The target is a DUF306 domain-containing protein from Flavobacteriales.

Target sequence: MKTKYIILIVLFTGLMLSCGSTKTAINPDDKFLGDWSLIAQSTPQGDVPITMTITKNKVGGFAGSLSSMMGDFAMRNLILKAGVISCDFDVQGAIFEFKGVFSNDEFKGETLGPGQSYITNGKRKVD

Starting binder sequence: SLSEEELAKIRAEAFRKIEARMLKKIAERRARGGGSGEDKEEERKDLKRLHFLYKLFNPPPKNQ

A model of the two together, with the target as the first chain:
């Protein structure tokens, strides 16, 4: 009985070391990293250009930002999984929500603010 | 669903908070000796952004 546990412990240790070595797996949502040229449609200011930037943080998670005439905002509570993105951002104390779906190099989504919402579509930024 | 009048009240309240926060930031920068060229440029950017946000939250009424 004790000898069998020694063998199992050695197998566990070897397996754990092997699992640690395989942490190089690529996240399938990594293809959405980079800059995206979006437009919030039909605002009171017309069509508003938005640059969306998606990056990888130091722990391997996603981070992002939205830049427009409203200002430059970090994405908060960002979830990007299976080509679906959702987050919120703070416009001087007013909370906006942003969400959408990636399809290849296209994006279809929505920007939601206090008492207003706008279709927000676009494409991956070329060069 | 909310009426257009209710949505307009929500937008107006949100803008009052935005305006108060942005004007406070401008006043605090000026209180720190905001006469430098960089401080004046930051103020101009903030005022332009505030003007844009005002128009975004206070759209003209639709033609009736």
């Amino acid at each position: 009985m004790k000898t069998k546990y020694i063998i199992l412990i050695v197998l566990f240790t070897g397996l754990m070391l092997s699992c640690g070595s395989t942490k190089t797996a690529i996240n399938p949502d990594d293809k959405f990293l980079g800059d995206w040229s979006l437009i919030a449609q039909s605002t009171p200011q017309g069509d508003v250009p938005i640059t969306m930037t998606i990056t990888k943080n130091k722990v391997g998670g996603f981070a992002g930002s939205l830049s427009s005439m409203m200002g430059d905002f970090a994405m908060r509570n960002l979830i990007l999984k299976a080509g679906v993105i959702s987050c919120d951002f703070d416009v001087q104390g007013a909370i906006f929500e942003f969400k959408g779906v990636f399809s290849n190099d296209e994006f279809k989504g929505e920007t939601l603010g206090p008492g207003q919402s706008y279709i927000t579509n676009g494409k991956r930024k070329v060069d | 669903s909310l009426s257009e009048e209710e949505l307009a009240k929500i937008r107006a309240e949100a803008f009052r908070k935005i305006e108060a926060r942005m004007l406070k930031k401008i006043a605090e920068r000026r209180a720190r000796g905001g006469g430098s060229g960089e401080d004046k440029e930051e103020e101009r950017k903030d005022l332009k952004r505030l003007h844009f946000l005002y128009k975004l939250f206070n759209p003209p009424p639709k033609n009736q």

All structures here are computed, and every effect on binding is an estimate from them that no experiment has tested.

## Mutant 1

It seems that Leu7→Met + Arg11→Pro + Ile18→Met, placed in the starting binder's first helix, is unfavorable to predicted binding. Leu7 rests on the target's Gly115, a contact Met7 does not hold. Arg11 hydrogen-bonds to the Gly115 backbone and lies against Gln116, whereas Pro11 only grazes that region. Met18 keeps Ile18's contacts with the target's Gln92 and Ala94 and adds Val91. Proline is a plausible culprit, since it cannot donate the hydrogen bond and tends to disrupt helices. The starting design remains the incumbent.

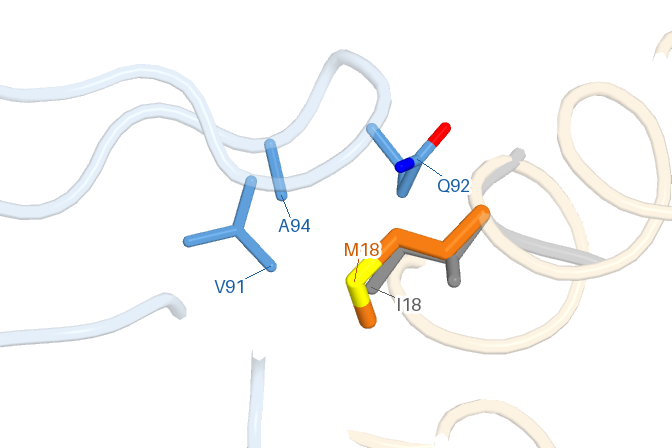
Ile18→Met beside the target's Val91, Gln92 and Ala94, with the old side chain gray, the new one orange and target residues blue. Only one of the repeated predictions is pictured each time, with dashes for its possible hydrogen bonds; the description keeps to bonds found in a majority of the models.

## Mutant 2

The Arg21→Asn mutant's modelled grip on the target is tighter than before. In the first helix, Arg21 simply leans on the target's Gln92. Asn21 keeps that contact and adds a hydrogen bond to the Gln92 backbone, which its short amide appears well placed to reach. Meanwhile, the binder's Arg49 trades a hydrogen bond to the target's Met70 backbone for a salt bridge with Asp72. This mutant becomes the incumbent.

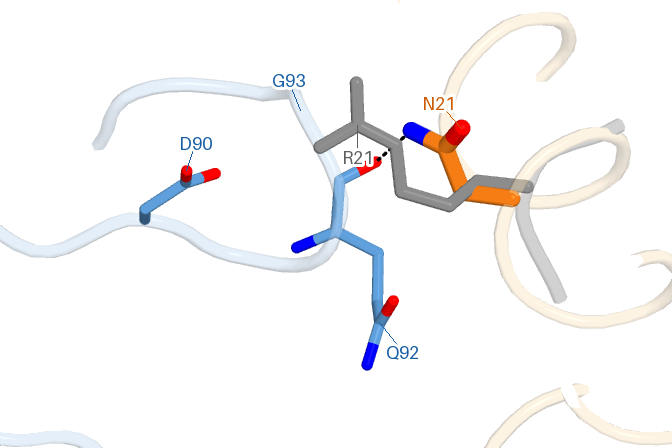
Arg21→Asn with the target's Asp90, Gln92 and Gly93.

## Mutant 3

Flagging Ile18→Trp + Met22→Ser + Phe57→Leu: probably far looser than the incumbent. The original Ile18 sits against the target's Val91, Gln92 and Ala94, Met22 against Gln92, and the second helix's Phe57 against Phe96 and Pro114. The mutant has no reliable modelled placement. Tryptophan may crowd its site while serine and leucine underfill theirs.

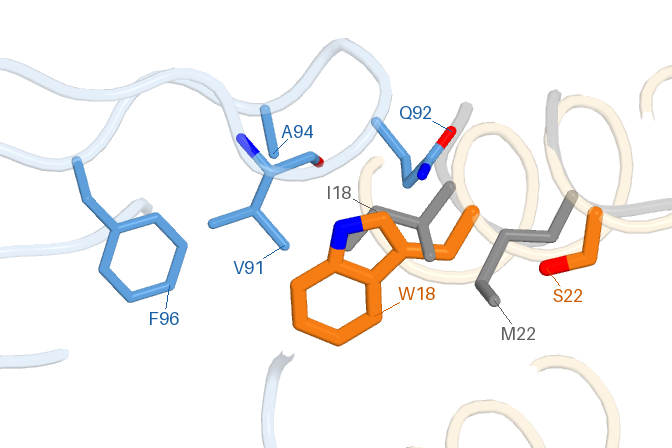
Ile18→Trp + Met22→Ser, laid onto the incumbent's pose, with the target's Val91, Gln92, Ala94 and Phe96.

## Mutant 4

In the event of Ala14→Gly + Lys17→Tyr + Arg49→Met, affinity for the target will probably fall sharply. In the incumbent, Ala14 touches the target's Pro114, Lys17 brushes Gln92 and Gly93, and Arg49 lies along Met70 and Gly71 while pairing with Asp72. How the mutant docks is uncertain. Glycine removes a methyl group and may loosen the first helix, tyrosine adds bulk, and methionine cannot form the salt bridge.

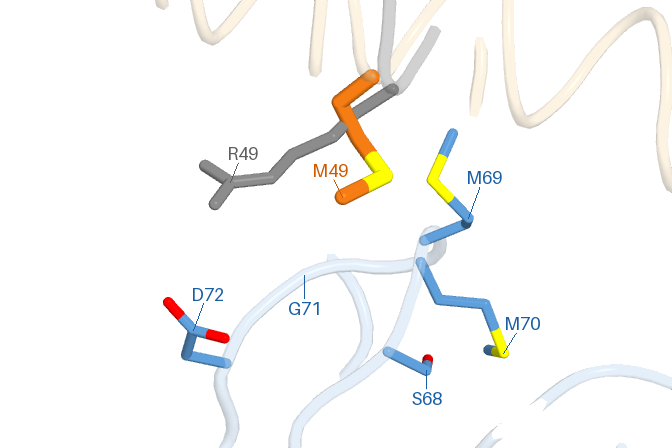
Arg49→Met, overlaid on the incumbent's pose, with the target's Ser68, Met69, Met70, Gly71 and Asp72.

## Mutant 5

It seems that adding Met22→Leu + Lys55→Glu + Leu56→Val to the incumbent is very unfavorable to predicted binding. The original side chains meet the target's Gln92, Gln45 and Met70, respectively, and no convincing complex emerges without them. Valine is shorter than leucine and less comfortable in a helix, so it may fail to reach Met70. The charge reversal at position 55 could matter too.

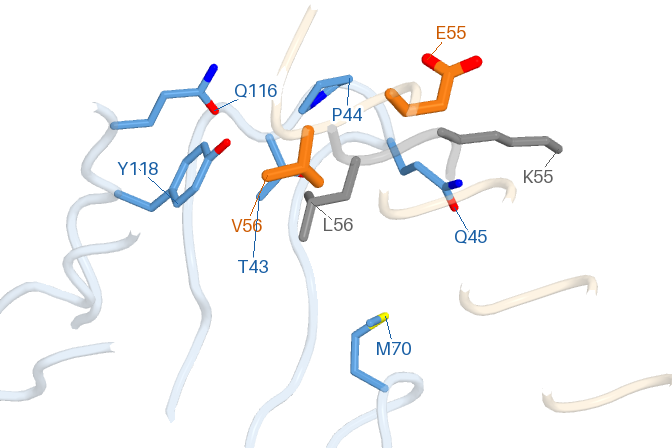
Leu56→Val + Lys55→Glu with the target's Thr43, Pro44, Gln45, Met70, Gln116 and Tyr118.

## Mutant 6

The Phe52→Gln mutant's predicted grip is far looser than the incumbent's. From the second helix, Phe52 nestles among the target's Gln45, Val48, Met69 and Met70. With glutamine there, the binder finds no dependable position. This lone change points to Phe52 as an anchor: a polar amide is probably a poor substitute for a broad ring on such a greasy surface.

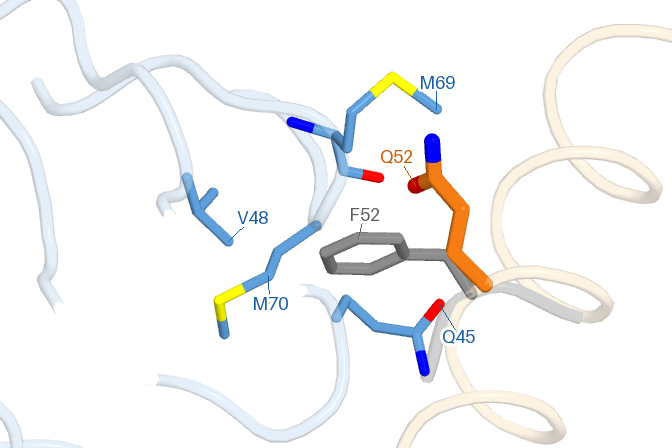
Phe52→Gln, laid onto the incumbent's pose, with the target's Gln45, Val48, Met69 and Met70.

## Mutant 7

Flagging Leu7→Gln + Arg11→Ile + Pro59→Leu: probably much looser than the incumbent. Leu7 and Arg11 both cover the target's Gly115, and Pro59, in the loop after the second helix, meets the target's Pro44. The mutant's placement is unresolved. Like proline in mutant 1, isoleucine cannot supply Arg11's hydrogen bond to Gly115, though position 7 changes in both mutants as well.

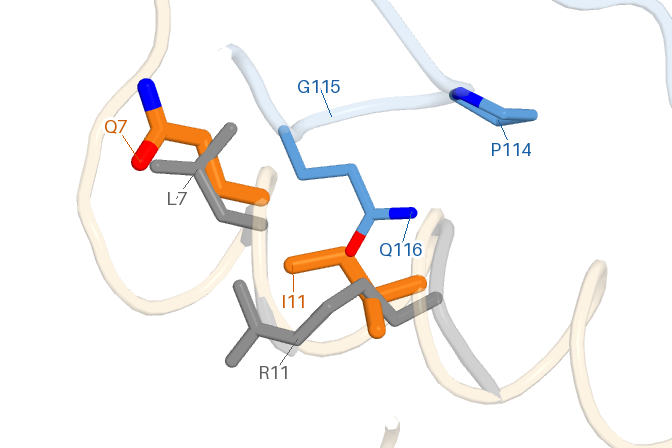
Arg11→Ile + Leu7→Gln with the target's Pro114, Gly115 and Gln116.

## Mutant 8

In the event of Ile18→Met + Leu53→Met + Phe57→Met, affinity will probably drop steeply. Ile18 and Leu53 share the target's Val91, Leu53 also touches Met70, and Phe57 covers Phe96 and Pro114. The new side chains are still hydrophobic, yet the model yields no trustworthy complex. This suggests that shape matters, with flexible methionines standing in poorly for branched and aromatic groups.

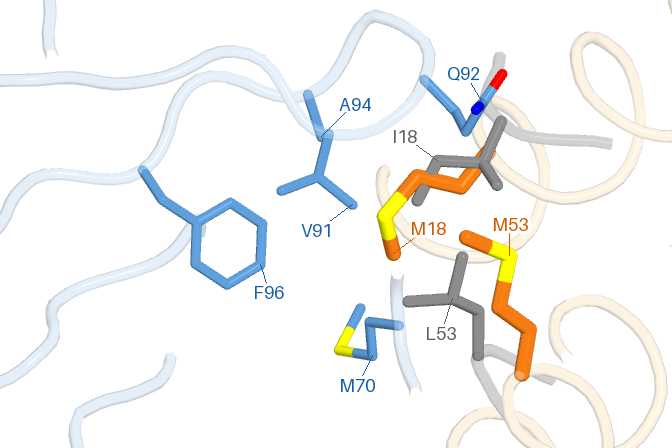
Ile18→Met + Leu53→Met with the target's Met70, Val91, Gln92, Ala94 and Phe96.

## Mutant 9

It seems that Phe15→Trp + Glu43→Asp + Arg49→Asn, placed in the incumbent, is favorable to predicted binding. Binder positions 15 and 43 have no lasting contact with the target before or after. Asn49 stays against the target's Met70 but gives up Arg49's contact with Gly71 and its salt bridge to Asp72. The contacts do not explain the gain, and no single change can take the credit, but the salt bridge appears dispensable. All three changes carry forward into the new incumbent.

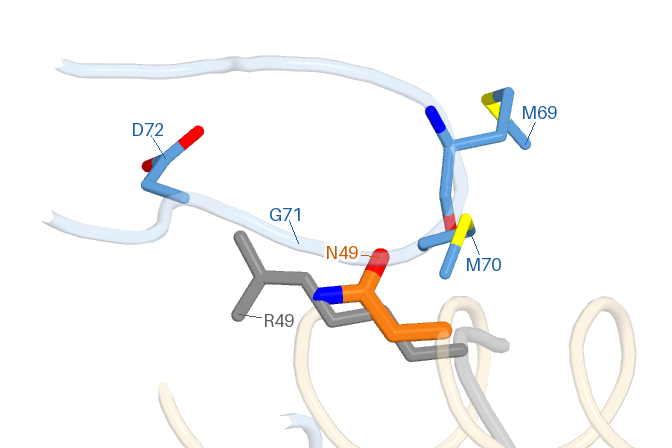
Arg49→Asn with the target's Met69, Met70, Gly71 and Asp72.

## Mutant 10

The Asn49→Asp + Leu53→Gln + Lys55→Met mutant's computed grip is much looser than before. Asn49 and Leu53 both meet the target's Met70, Leu53 also reaches Val91, and Lys55 lies against Gln45. No clear binding arrangement survives. Glutamine brings a polar group to a hydrophobic patch, and aspartate may be repelled by the target's nearby Asp72.

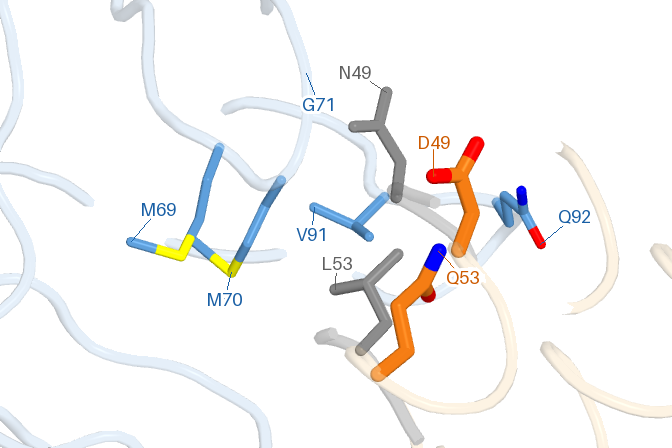
Leu53→Gln + Asn49→Asp with the target's Met69, Met70, Gly71, Val91 and Gln92.

## Mutant 11

Flagging Lys17→Ala + Lys25→Glu + Lys55→Asp: probably far looser than the incumbent. Lys17 now rests on the target's Gly93, Lys25 skims Gln92, and Lys55 meets Gln45. The mutant cannot be placed with confidence. None of these lysines forms a salt bridge with the target, so the cause may be lost side-chain length or the binder's large shift toward negative charge.

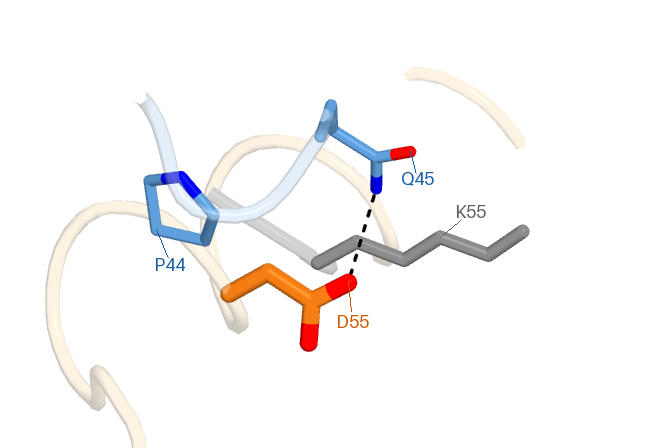
Lys55→Asp with the target's Pro44 and Gln45.

## Mutant 12

In the event of Ile10→Phe + Lys55→Gly + Leu56→Ile, affinity will probably decrease greatly. Ile10 fits against the target's Pro114 and Gly115, while Lys55 and Leu56 meet Gln45 and Met70, respectively. The mutant's orientation is in doubt. Phenylalanine may be too large for its spot, and glycine next to a β-branched isoleucine could weaken the end of the second helix.

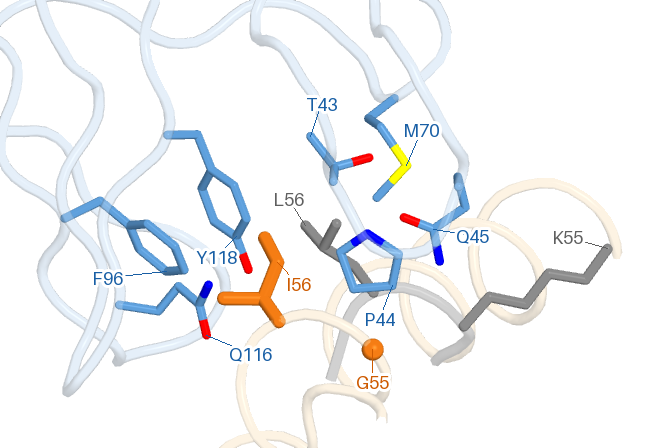
Leu56→Ile + Lys55→Gly with the target's Thr43, Pro44, Gln45, Met70, Phe96, Gln116 and Tyr118.

## Mutant 13

It seems that Ala20→Pro + Asn21→Arg + His51→Leu, introduced into the incumbent, is strongly unfavorable to predicted binding. The restored Arg21 still touches the target's Gln92 but lacks Asn21's hydrogen bond to its backbone. Positions 20 and 51 stay clear of the target. The binder's Lys17 also loses the target's Gly93, and Asn49 loses Met70. Undoing mutant 2 probably explains part of the drop, and a mid-helix proline may add to it by distorting the binding face.

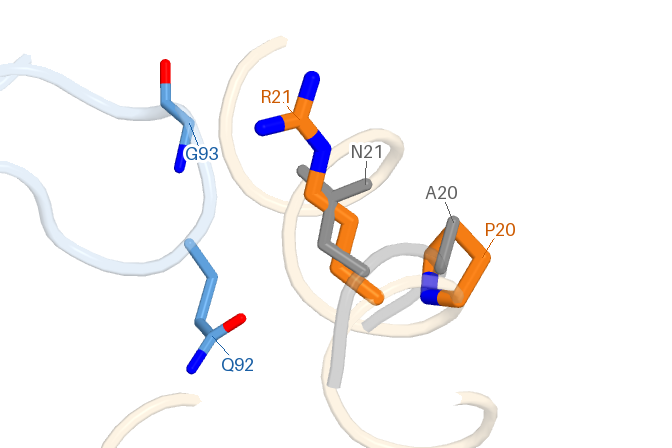
Asn21→Arg + Ala20→Pro with the target's Gln92 and Gly93.

## Mutant 14

The Ala14→Trp + Leu53→Ile + Phe57→Asp mutant's predicted grip is far looser than before. In the incumbent, Ala14 and Phe57 converge on the target's Pro114, Phe57 also touches Phe96 and Gln116, and Leu53 spans Met70 and Val91. The mutant has no well-defined docking. Tryptophan may not fit where alanine does, and aspartate would put a charge against nonpolar rings.

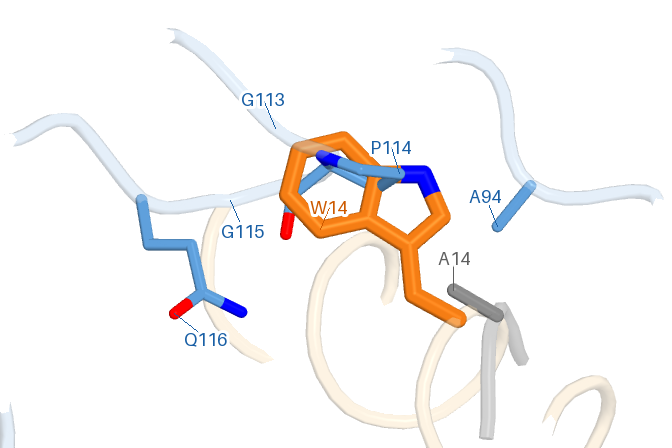
Ala14→Trp, superimposed on the incumbent's pose, with the target's Ala94, Gly113, Pro114, Gly115 and Gln116.

## Mutant 15

Flagging Lys17→Leu + Phe52→Met + Leu56→Gln: probably much looser than the incumbent. Lys17 meets the target's Gly93, while Phe52 and Leu56 together cover Met70. The model settles on no credible complex. Methionine keeps position 52 hydrophobic but lacks the flat ring, although the accompanying changes prevent a verdict on it alone.

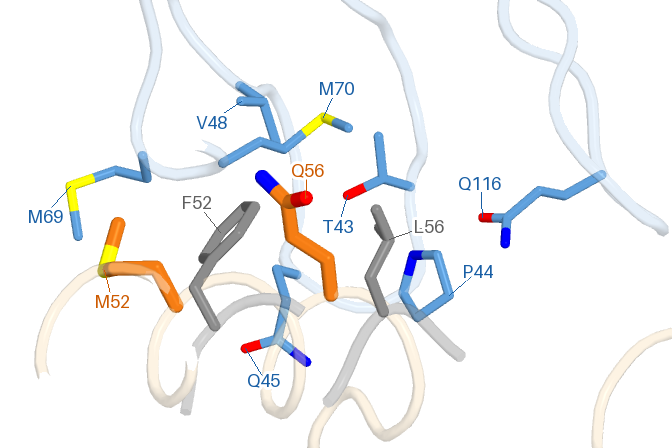
Leu56→Gln + Phe52→Met, laid onto the incumbent's pose, with the target's Thr43, Pro44, Gln45, Val48, Met69, Met70 and Gln116.

## Mutant 16

In the event of Met22→His + Lys25→Arg + Leu53→Ser, affinity will probably decrease. The binder also adopts a different pose. Met22 and, faintly, Lys25 had touched the target's Gln92, and Leu53 had covered Met70 and Val91. Now His22 and Ser53 hydrogen-bond to the target's Glu110, with His22 against Leu112. Arg25 bonds to the Gly113 backbone and lies along Gly115 and Gln116. These polar contacts apparently do not make up for the original hydrophobic fit.

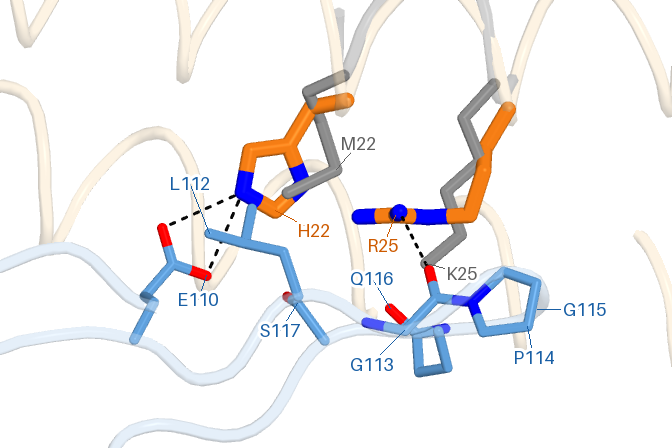
Lys25→Arg + Met22→His, with the old binder laid onto the new pose, beside the target's stretch from Leu112 to Ser117 and Glu110.

## Mutant 17

It seems that Leu56→Gln alone, placed in the incumbent, is very unfavorable to predicted binding. Leu56 presses against the target's Met70, and with glutamine the binder has no secure modelled position. The two side chains are similar in size, so polarity is a likely problem here. This change could by itself account for the outcome of mutant 15.

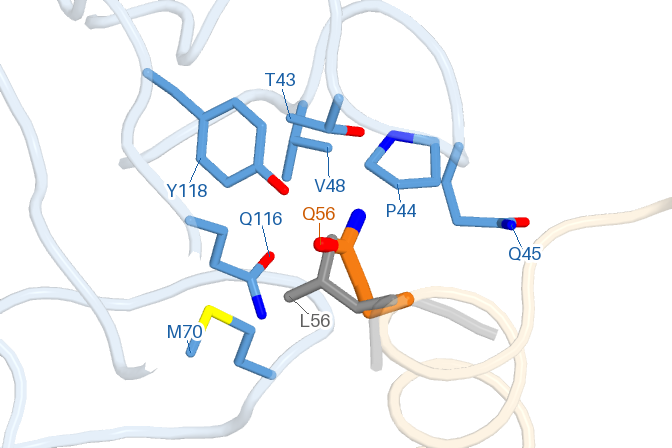
Leu56→Gln, overlaid on the incumbent's pose, with the target's Thr43, Pro44, Gln45, Val48, Met70, Gln116 and Tyr118.

## Mutant 18

The Ile10→Glu + Arg11→Asp + Met22→Gln mutant's modelled grip is much looser than before. Ile10 and Arg11 hold the target's Pro114–Gly115 loop, and Met22 touches Gln92. Where the mutant would sit is unclear. Glutamate replaces a nonpolar contact with a charge, and aspartate cannot donate Arg11's hydrogen bond to the Gly115 backbone, so both plausibly weaken the hold on this loop.

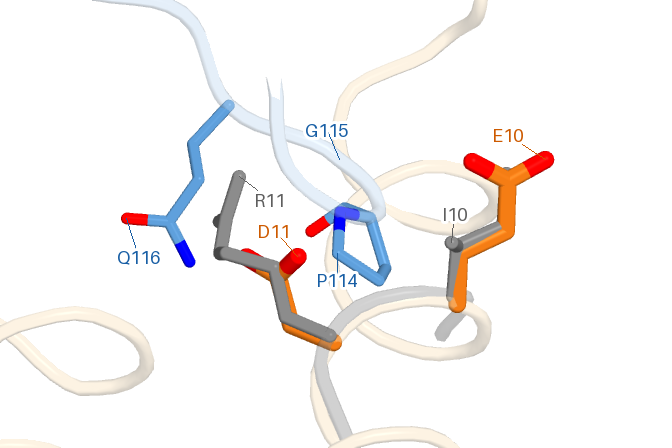
Arg11→Asp + Ile10→Glu, laid onto the incumbent's pose, with the target's Pro114, Gly115 and Gln116.

## Mutant 19

Flagging Lys48→Ala: probably indistinguishable from the incumbent. In the second helix, Lys48 lies against the target's Met69. Alanine gives up that contact, while the binder's Asn49 gains a hydrogen bond to the Met69 backbone. Either the lysine contributes little or the new bond offsets its loss. The change is not kept.

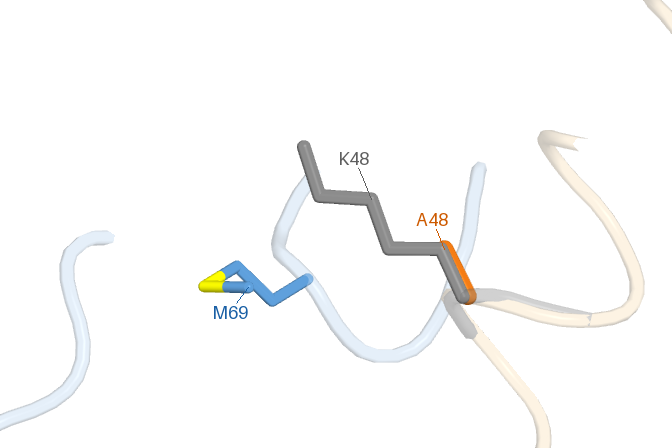
Lys48→Ala beside the target's Met69.

## The final design

The best design is mutant 9, which carries Phe15→Trp + Arg21→Asn + Glu43→Asp + Arg49→Asn. It is predicted to bind far better than the starting binder, with a confidently modelled interface.

Final binder sequence: SLSEEELAKIRAEAWRKIEANMLKKIAERRARGGGSGEDKEEDRKDLKNLHFLYKLFNPPPKNQ

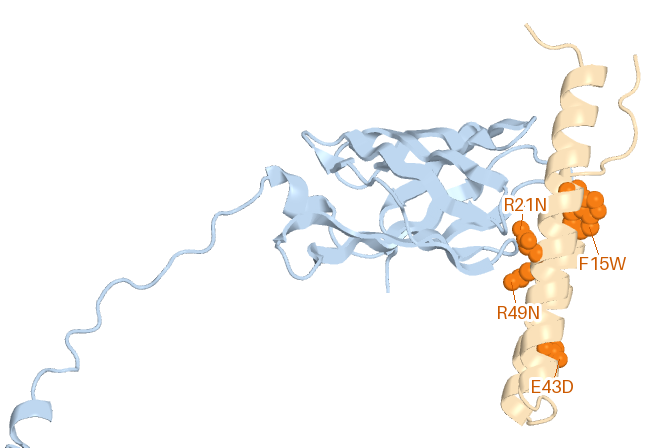
The final complex, with the target pale blue, the binder pale orange and the side chains that differ from the start as orange spheres.

## What the predictions favor

The predictions favor a closely fitted, nonpolar second helix over the target's Val48, Met69, Met70, Val91 and Phe96. The clearest cases are the binder's aromatic Phe52 and aliphatic Leu56, since glutamine alone at either position causes a large predicted loss. Leu53 and Phe57 extend this surface and look worth keeping, though they change only in combinations.

On the first helix, the favored residue at position 21 is asparagine, whose amide bonds to the target's Gln92 backbone. This is the only gain traced to a single change. Grouped changes suggest keeping Arg11 as a hydrogen-bond donor to the target's Gly115, with Leu7, Ile10 and a small Ala14 along the Pro114–Gly115 loop, and Ile18 and Met22 beside Gln92.

At the edge, binder position 48 tolerates alanine, and position 49 need not pair with the target's Asp72. Every mutant that replaces Lys55 fares much worse, always with other changes present.

The predictions argue against polar or charged groups on the hydrophobic face and, less directly, against proline or glycine within the helices. Even swaps among hydrophobic side chains deserve caution, because this target appears sensitive to their shape.